The target is Darcynin, from the Telluria group.

Target sequence: MKPKLTYTVIMCYNFSNTWLGMSRDQRKAFEMEHVVPIFARYDKLLRRRAYDAEGFCTEFTDFMIIETTDLAYYYYMVEELRDSRLLSDGLCSIDKVFIGIEDGYHQFEEDLAKEVEHESVAA

Starting binder sequence: MTEEEKEKVDVFVGMVKIAKEMGMEEYIPETKEEFLKSLGLDPDYDNWSEELKEYFDEMVEELFN

In silico complex, binder last:
């Protein structure tokens, strides 16, 4: 039996001074060419929301909340981001990541109840 | 329309959606041809099957409403 768990990732990242020194038009063109295609590939596989944090904390400029039922999709997206010029050229860095399972213990209890029922039927 | 074609169009619709969310929809025409080619789709929308065109149009319309 394979459990159906919802993973939530909080990915905290920093835009560099080099990035911030680029014009708004240069940044938008760069994002359209190098970043948006990556997000688009995973758009049906990951639910992603980005947050500006610069005015609220000093450790990172932004964070992203990512939800998925399969962490492989998150991992593959991150690998593509790491290979992209955004991260490989140091324009942005991923500085902290948290991963959790939404209501994981409750889902575990439900799955145990189903497993007991299945064994009773299988005679 | 094949399941593979639908999946490719879904990715392109995702690009349009994300560009709008980021305030960059004016940049879509500049990148559209290269992006469609990378997906394995004909970059000329007029060459798509009518079924695929209708699917794309419907999905994009939903983004704007």
């Amino acid at each position: 039996m394979k459990p159906k768990l919802t993973y939530t990732v909080i990915m905290c990242y920093n835009f560099s001074n080099t990035w911030l020194g680029m014009s708004r038009d240069q940044r938008k063109a760069f994002e359209m060419e190098h970043v948006v295609p990556i997000f688009a590939r995973y758009d049906k596989l990951l639910r992603r929301r980005a947050y500006d944090a610069e005015g609220f904390c000093t450790e990172f400029t932004d964070f992203m909340i990512i939800e998925t039922t399969d962490l492989a999709y998150y991992y593959y997206m991150v690998e593509e981001l790491r290979d992209s010029r955004l991260l490989s050229d140091g324009l942005c860095s991923i500085d902290k990541v948290f991963i959790g399972i939404e209501d994981g213990y409750h889902q575990f209890e439900e799955d145990l109840a189903k497993e007991v029922e299945h064994e009773s039927v299988a005679a | 329309m094949t399941e593979e074609e639908k999946e490719k169009v879904d990715v392109f619709v995702g690009m349009v959606k994300i560009a709008k969310e980021m305030g960059m929809e004016e940049y879509i025409p500049e990148t559209k041809e290269e992006f469609l080619k990378s997906l394995g789709l004909d970059p000329d929308y007029d060459n798509w099957s009518e079924e695929l065109k209708e699917y794309f149009d419907e999905m994009v319309e939903e983004l704007f409403n």

Every structure described here, and every gain, loss or lack of change, is a computed estimate rather than a measurement.

The first design makes the mutation V11M in helix 1 of the binder, where Val11 packs against the target's Ala40 and Arg41. Predicted binding is much weaker, and the starting sequence remains the working design. The model finds no reliable placement for the variant. A long methionine may not fit where a compact valine sits against the target helix.

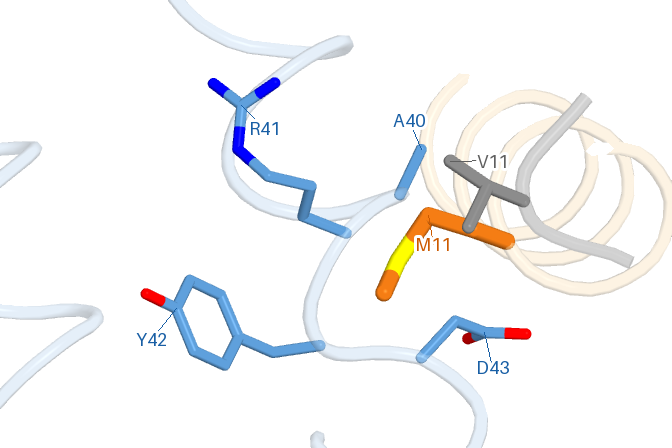
V11M laid onto the earlier pose near target Ala40 and Arg41, with the old side chain gray, the new one orange and target residues blue. These views use one predicted model apiece and draw its polar contacts as dashes; the discussion ignores those that don't recur across predictions.

Next comes V11T+I18M+Y27K+F35L. Besides Val11, this changes the binder's Ile18, which rests on target Val36, Phe39, Ala40 and Asp43; Tyr27, which hydrogen-bonds to target Asp25 and lies against Lys28, Ala29 and Met32; and Phe35, which touches target Pro37. By the model, this design is far less likely to bind, and it is dropped. No convincing complex emerges. Much of the nonpolar contact surface changes at once, so no single mutation can be blamed.

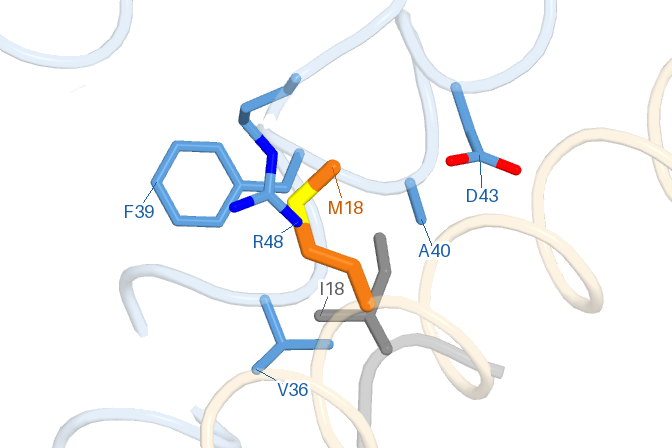
I18M laid onto the earlier pose, beside target Val36, Phe39, Ala40 and Asp43.

E21W replaces a binder glutamate that has no stable contact with the target. Predicted binding weakens sharply, and the mutation is discarded. The variant cannot be placed with confidence. The original contacts do not explain this, though a bulky tryptophan might crowd the edge of the interface.

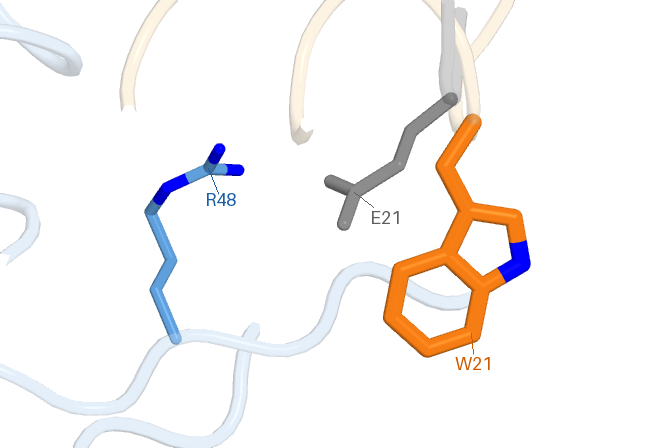
E21W laid onto the earlier pose, near target Arg48.

In binder helix 2, T31Y alters a threonine that touches target Met32. The result is much stronger predicted binding, and this becomes the working design. Tyr31 still contacts Met32, but its surroundings shift. Binder Met15 gains target Pro37 and Ala40, Phe35 moves from target Pro37 to Met32, and Tyr27 loses target Ala29. The aromatic ring probably covers the methionine better and helps the nonpolar surfaces settle together.

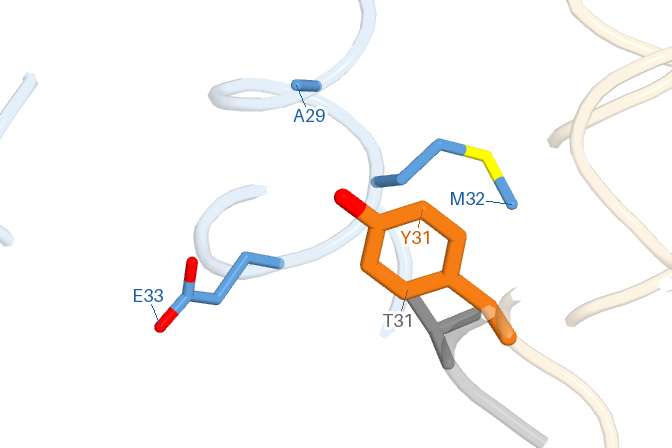
T31Y with target Ala29, Met32 and Glu33.

The following design is K17D+K32A+E34K+L52M. Binder Lys17 forms a salt bridge with target Asp43, while binder Glu34 lies near the like-charged target Glu33. The binder's Lys32 and Leu52 make no lasting target contact. The model rates this design more likely to bind, so all four mutations are carried forward.

Lys34 now pairs with target Glu33, whereas Asp17 faces target Asp43 with the same charge. Binder Ala32 and Met52 stay out of contact. Elsewhere, binder Glu21 gains a salt bridge to target Arg48, and binder Tyr55 a hydrogen bond to target Lys44. These gains may outweigh the repulsion at Asp17, but the mutations' separate effects are unknown.

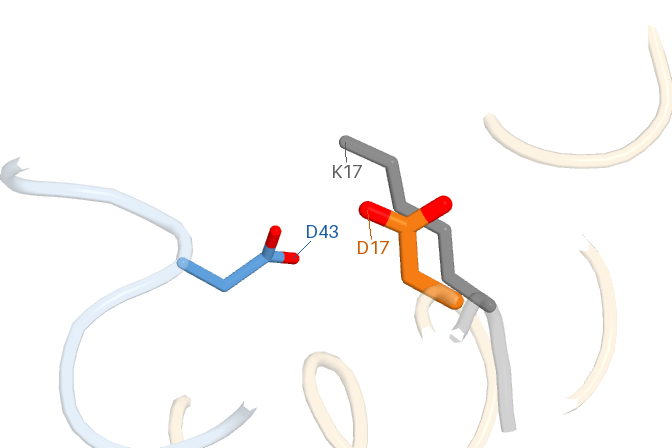
K17D beside target Asp43.

D10Y+K34E changes binder Asp10, salt-bridged to target Lys44, and binder Lys34, salt-bridged to target Glu33. Predicted binding falls steeply, so the working design stands. Tyr10 touches Lys44 without offering a charge, and Glu34 again puts an acid beside Glu33. Binder Tyr31 reaches target Ala29, but Tyr55 loses its hydrogen bond. Lost charge pairing is a plausible cause, though either mutation could dominate.

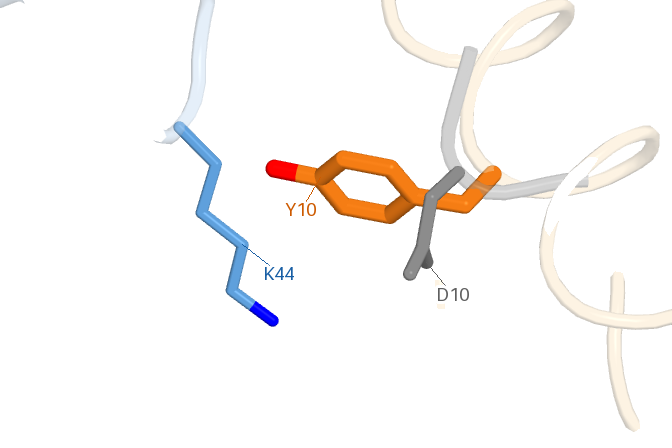
D10Y beside target Lys44.

With M15N, the change falls on a binder methionine spanning target Val36, Pro37 and Ala40. This design is less likely to bind, by the model, and is set aside. Asn15 keeps Val36 and Ala40 but loses Pro37, which binder Phe35 picks up. A shorter, polar side chain presumably covers this nonpolar patch less well.

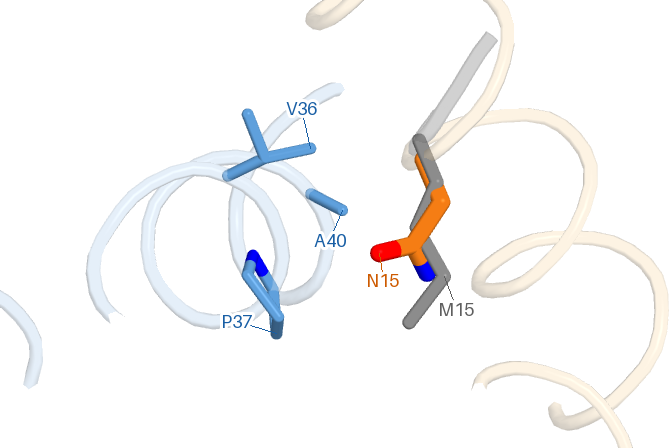
M15N with target Val36, Pro37 and Ala40.

G14A+I18A+A19L+E21K reworks binder helix 1. Gly14 only grazes target Ala40 and Asp43, Ile18 covers the patch around target Val36 and Phe39, Ala19 touches target Met32, and Glu21 pairs with target Arg48. Predicted binding is far weaker, and none of the mutations is kept. The model gives no dependable arrangement of the chains. Shrinking Ile18 could leave a cavity, enlarging Gly14 or Ala19 could cause crowding, and Lys21 could repel Arg48.

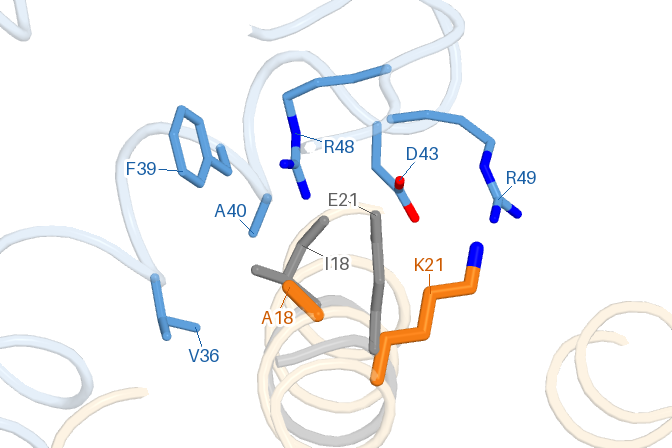
I18A and E21K laid onto the earlier pose, with target Val36, Phe39, Ala40, Asp43 and Arg48.

F35K replaces the binder phenylalanine that now leans on target Met32. The model finds the design much less likely to bind, and Phe35 stays. No trustworthy pose is obtained. A charged lysine is probably a poor substitute for a ring in nonpolar surroundings.

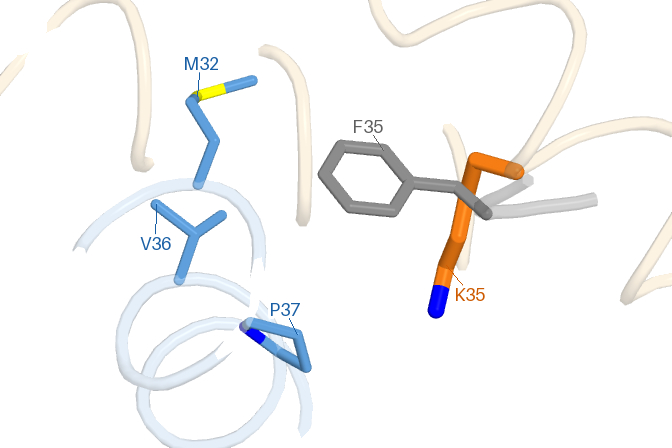
F35K near target Met32, Val36 and Pro37.

In binder helix 3, F56Y adds a hydroxyl to a residue with no persistent target contact. Predicted binding is essentially unchanged, and the working design keeps Phe56. Tyr56 also stays clear of the target, which likely explains why this conservative change matters little.

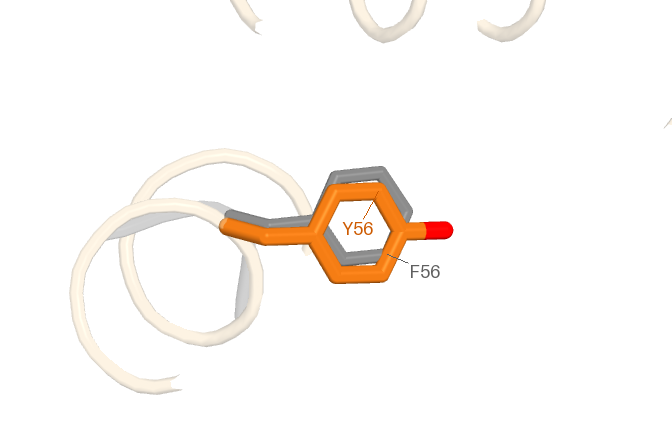
F56Y, with no target residue close enough to be drawn.

F35L, this time alone, returns to the binder ring that contacts target Met32. Much weaker predicted binding follows, so it is not adopted. Again the complex cannot be modelled confidently. Since leucine is nonpolar and fares badly like lysine, this position seems to need the size or flat shape of phenylalanine as well as its hydrophobicity.

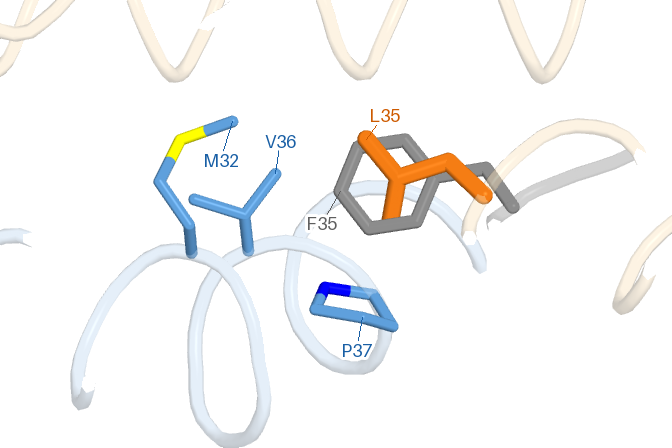
F35L near target Met32, Val36 and Pro37.

E26P changes a glutamate in binder helix 2 that just brushes target Lys28. By the model, binding becomes far less likely, and the working design is retained. Pro26 makes no steady target contact. Proline restricts the backbone, but it also removes a negative charge near the lysine, and either could matter.

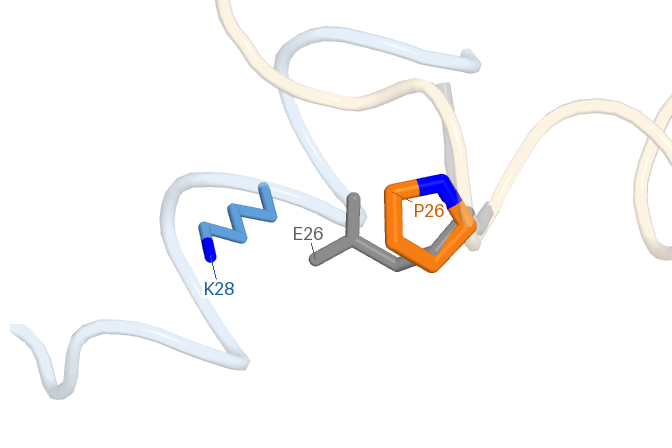
E26P near target Lys28.

Y31F+K34M alters binder Tyr31, which lies on target Met32, and Lys34, the partner of target Glu33. Predicted binding drops a long way, and neither mutation is retained. Phe31 touches target Ala29, Met32 and Glu33, and binder Phe35 gains target Val36. Met34, however, meets Glu33 without a salt bridge, while target Lys44 loses its packing with binder Asp10 and its hydrogen bond from Tyr55. Added nonpolar contact apparently does not make up for these losses, although the effects of removing the hydroxyl and the charge cannot be separated.

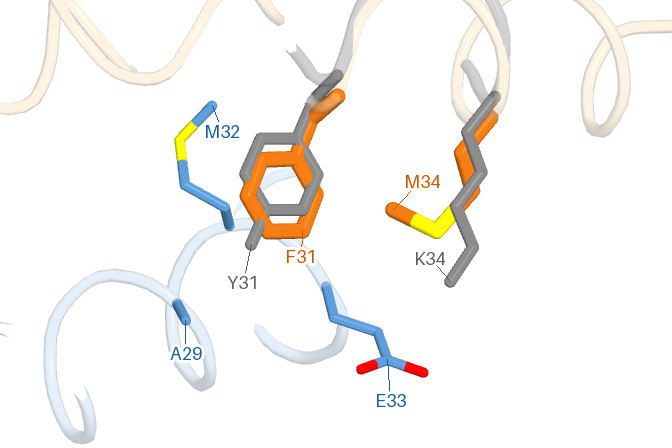
Y31F+K34M with target Ala29, Met32 and Glu33.

E26L revisits binder Glu26 and its faint contact with target Lys28. This design is much less likely to bind in the model, so Glu26 remains. Leu26 has no regular target contact, and the hydrogen bond from binder Tyr55 to target Lys44 disappears. Leucine suits helices, so its sharing proline's outcome suggests that the lost negative charge matters.

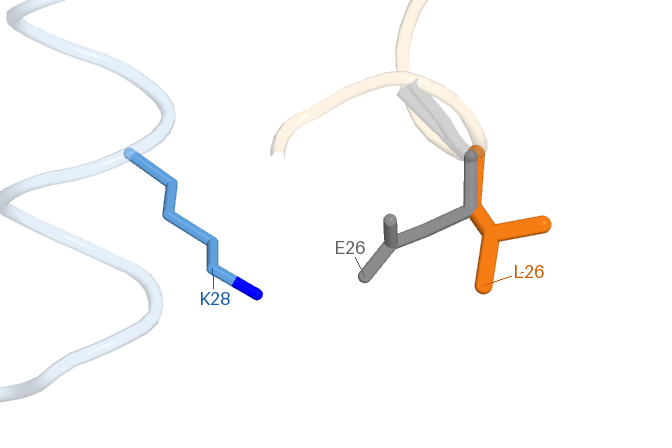
E26L near target Lys28.

In Y27L+M59E, binder Tyr27 hydrogen-bonds to target Asp25 and rests on Lys28 and Met32, while binder Met59 has no stable target contact. Predicted binding is stronger, and this is the new working design. Leu27 gives up the hydrogen bond but keeps the packing. Glu59 forms a salt bridge with target Lys44, and binder Glu26 now forms one with target Lys28. Better charge pairing may explain the gain, though neither mutation is tested alone.

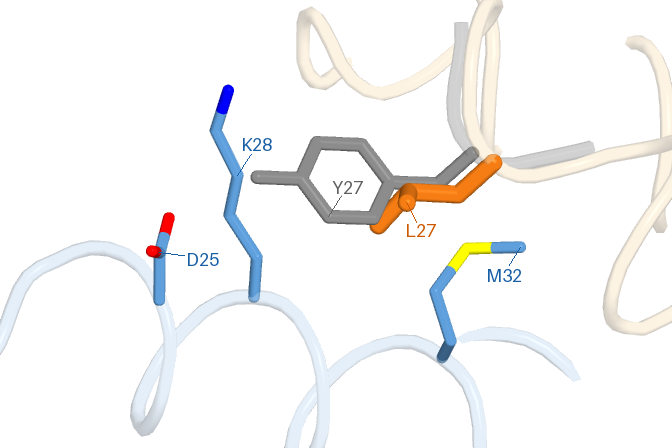
Y27L with target Asp25, Lys28 and Met32.

E21D+Y31D changes binder Glu21, paired with target Arg48, and binder Tyr31, packed against target Met32. The model makes this design far less likely to bind, and it is rejected. Asp21 loses its target contact, and Asp31 scarcely reaches Met32. Binder Met15 slips off target Pro37 and Ala40, and Ile18 off target Asp43, although Phe35 regains target Pro37. Aspartate seems too short at position 21 and too small and polar at 31, but their shares of the loss are unknown.

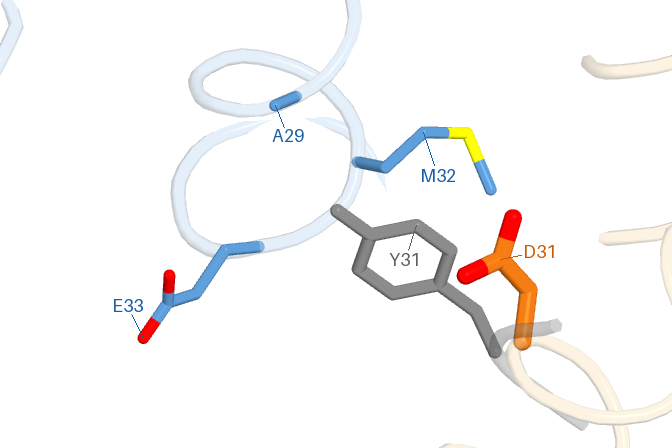
Y31D with target Ala29, Met32 and Glu33.

The best design overall carries T31Y, K17D+K32A+E34K+L52M and Y27L+M59E. Its interface is modelled with confidence, and its predicted binding is much stronger than that of the starting binder.

Final binder sequence: MTEEEKEKVDVFVGMVDIAKEMGMEELIPEYAEKFLKSLGLDPDYDNWSEEMKEYFDEEVEELFN

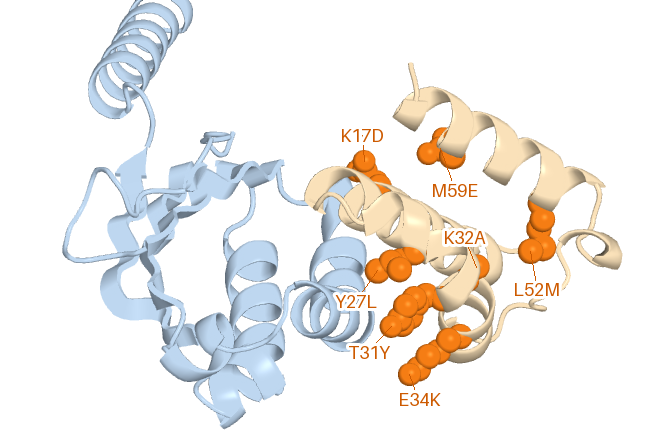
The final complex, with the target pale blue, the binder pale orange and side chains that differ from the start as orange spheres.

For this target, the predictions favor a closely fitted nonpolar center. Binder Val11, Met15 and Ile18 cover the target's helical surface from Val36 to Arg41, while Ala19, Met24, Leu27, Tyr31 and Phe35 surround target Met32. Single mutations support a compact side chain at binder position 11, a long nonpolar one at 15, and aromatic rings at 31 and 35.

Around that center, the predictions favor complementary charges: binder Asp10 and Glu59, helped by Tyr55, at target Lys44; Glu21 at target Arg48; Glu26 at target Lys28; and Lys34 at target Glu33. Much of this evidence comes from combined mutations, and binder Asp17 beside target Asp43 is tolerated without being shown to help. The changes to avoid, by the model, are added bulk at binder positions 11 and 21, lysine or leucine at 35, a short polar residue at 15, and removal of the charges that match the target's rim, even one as lightly engaged as Glu26 first appears.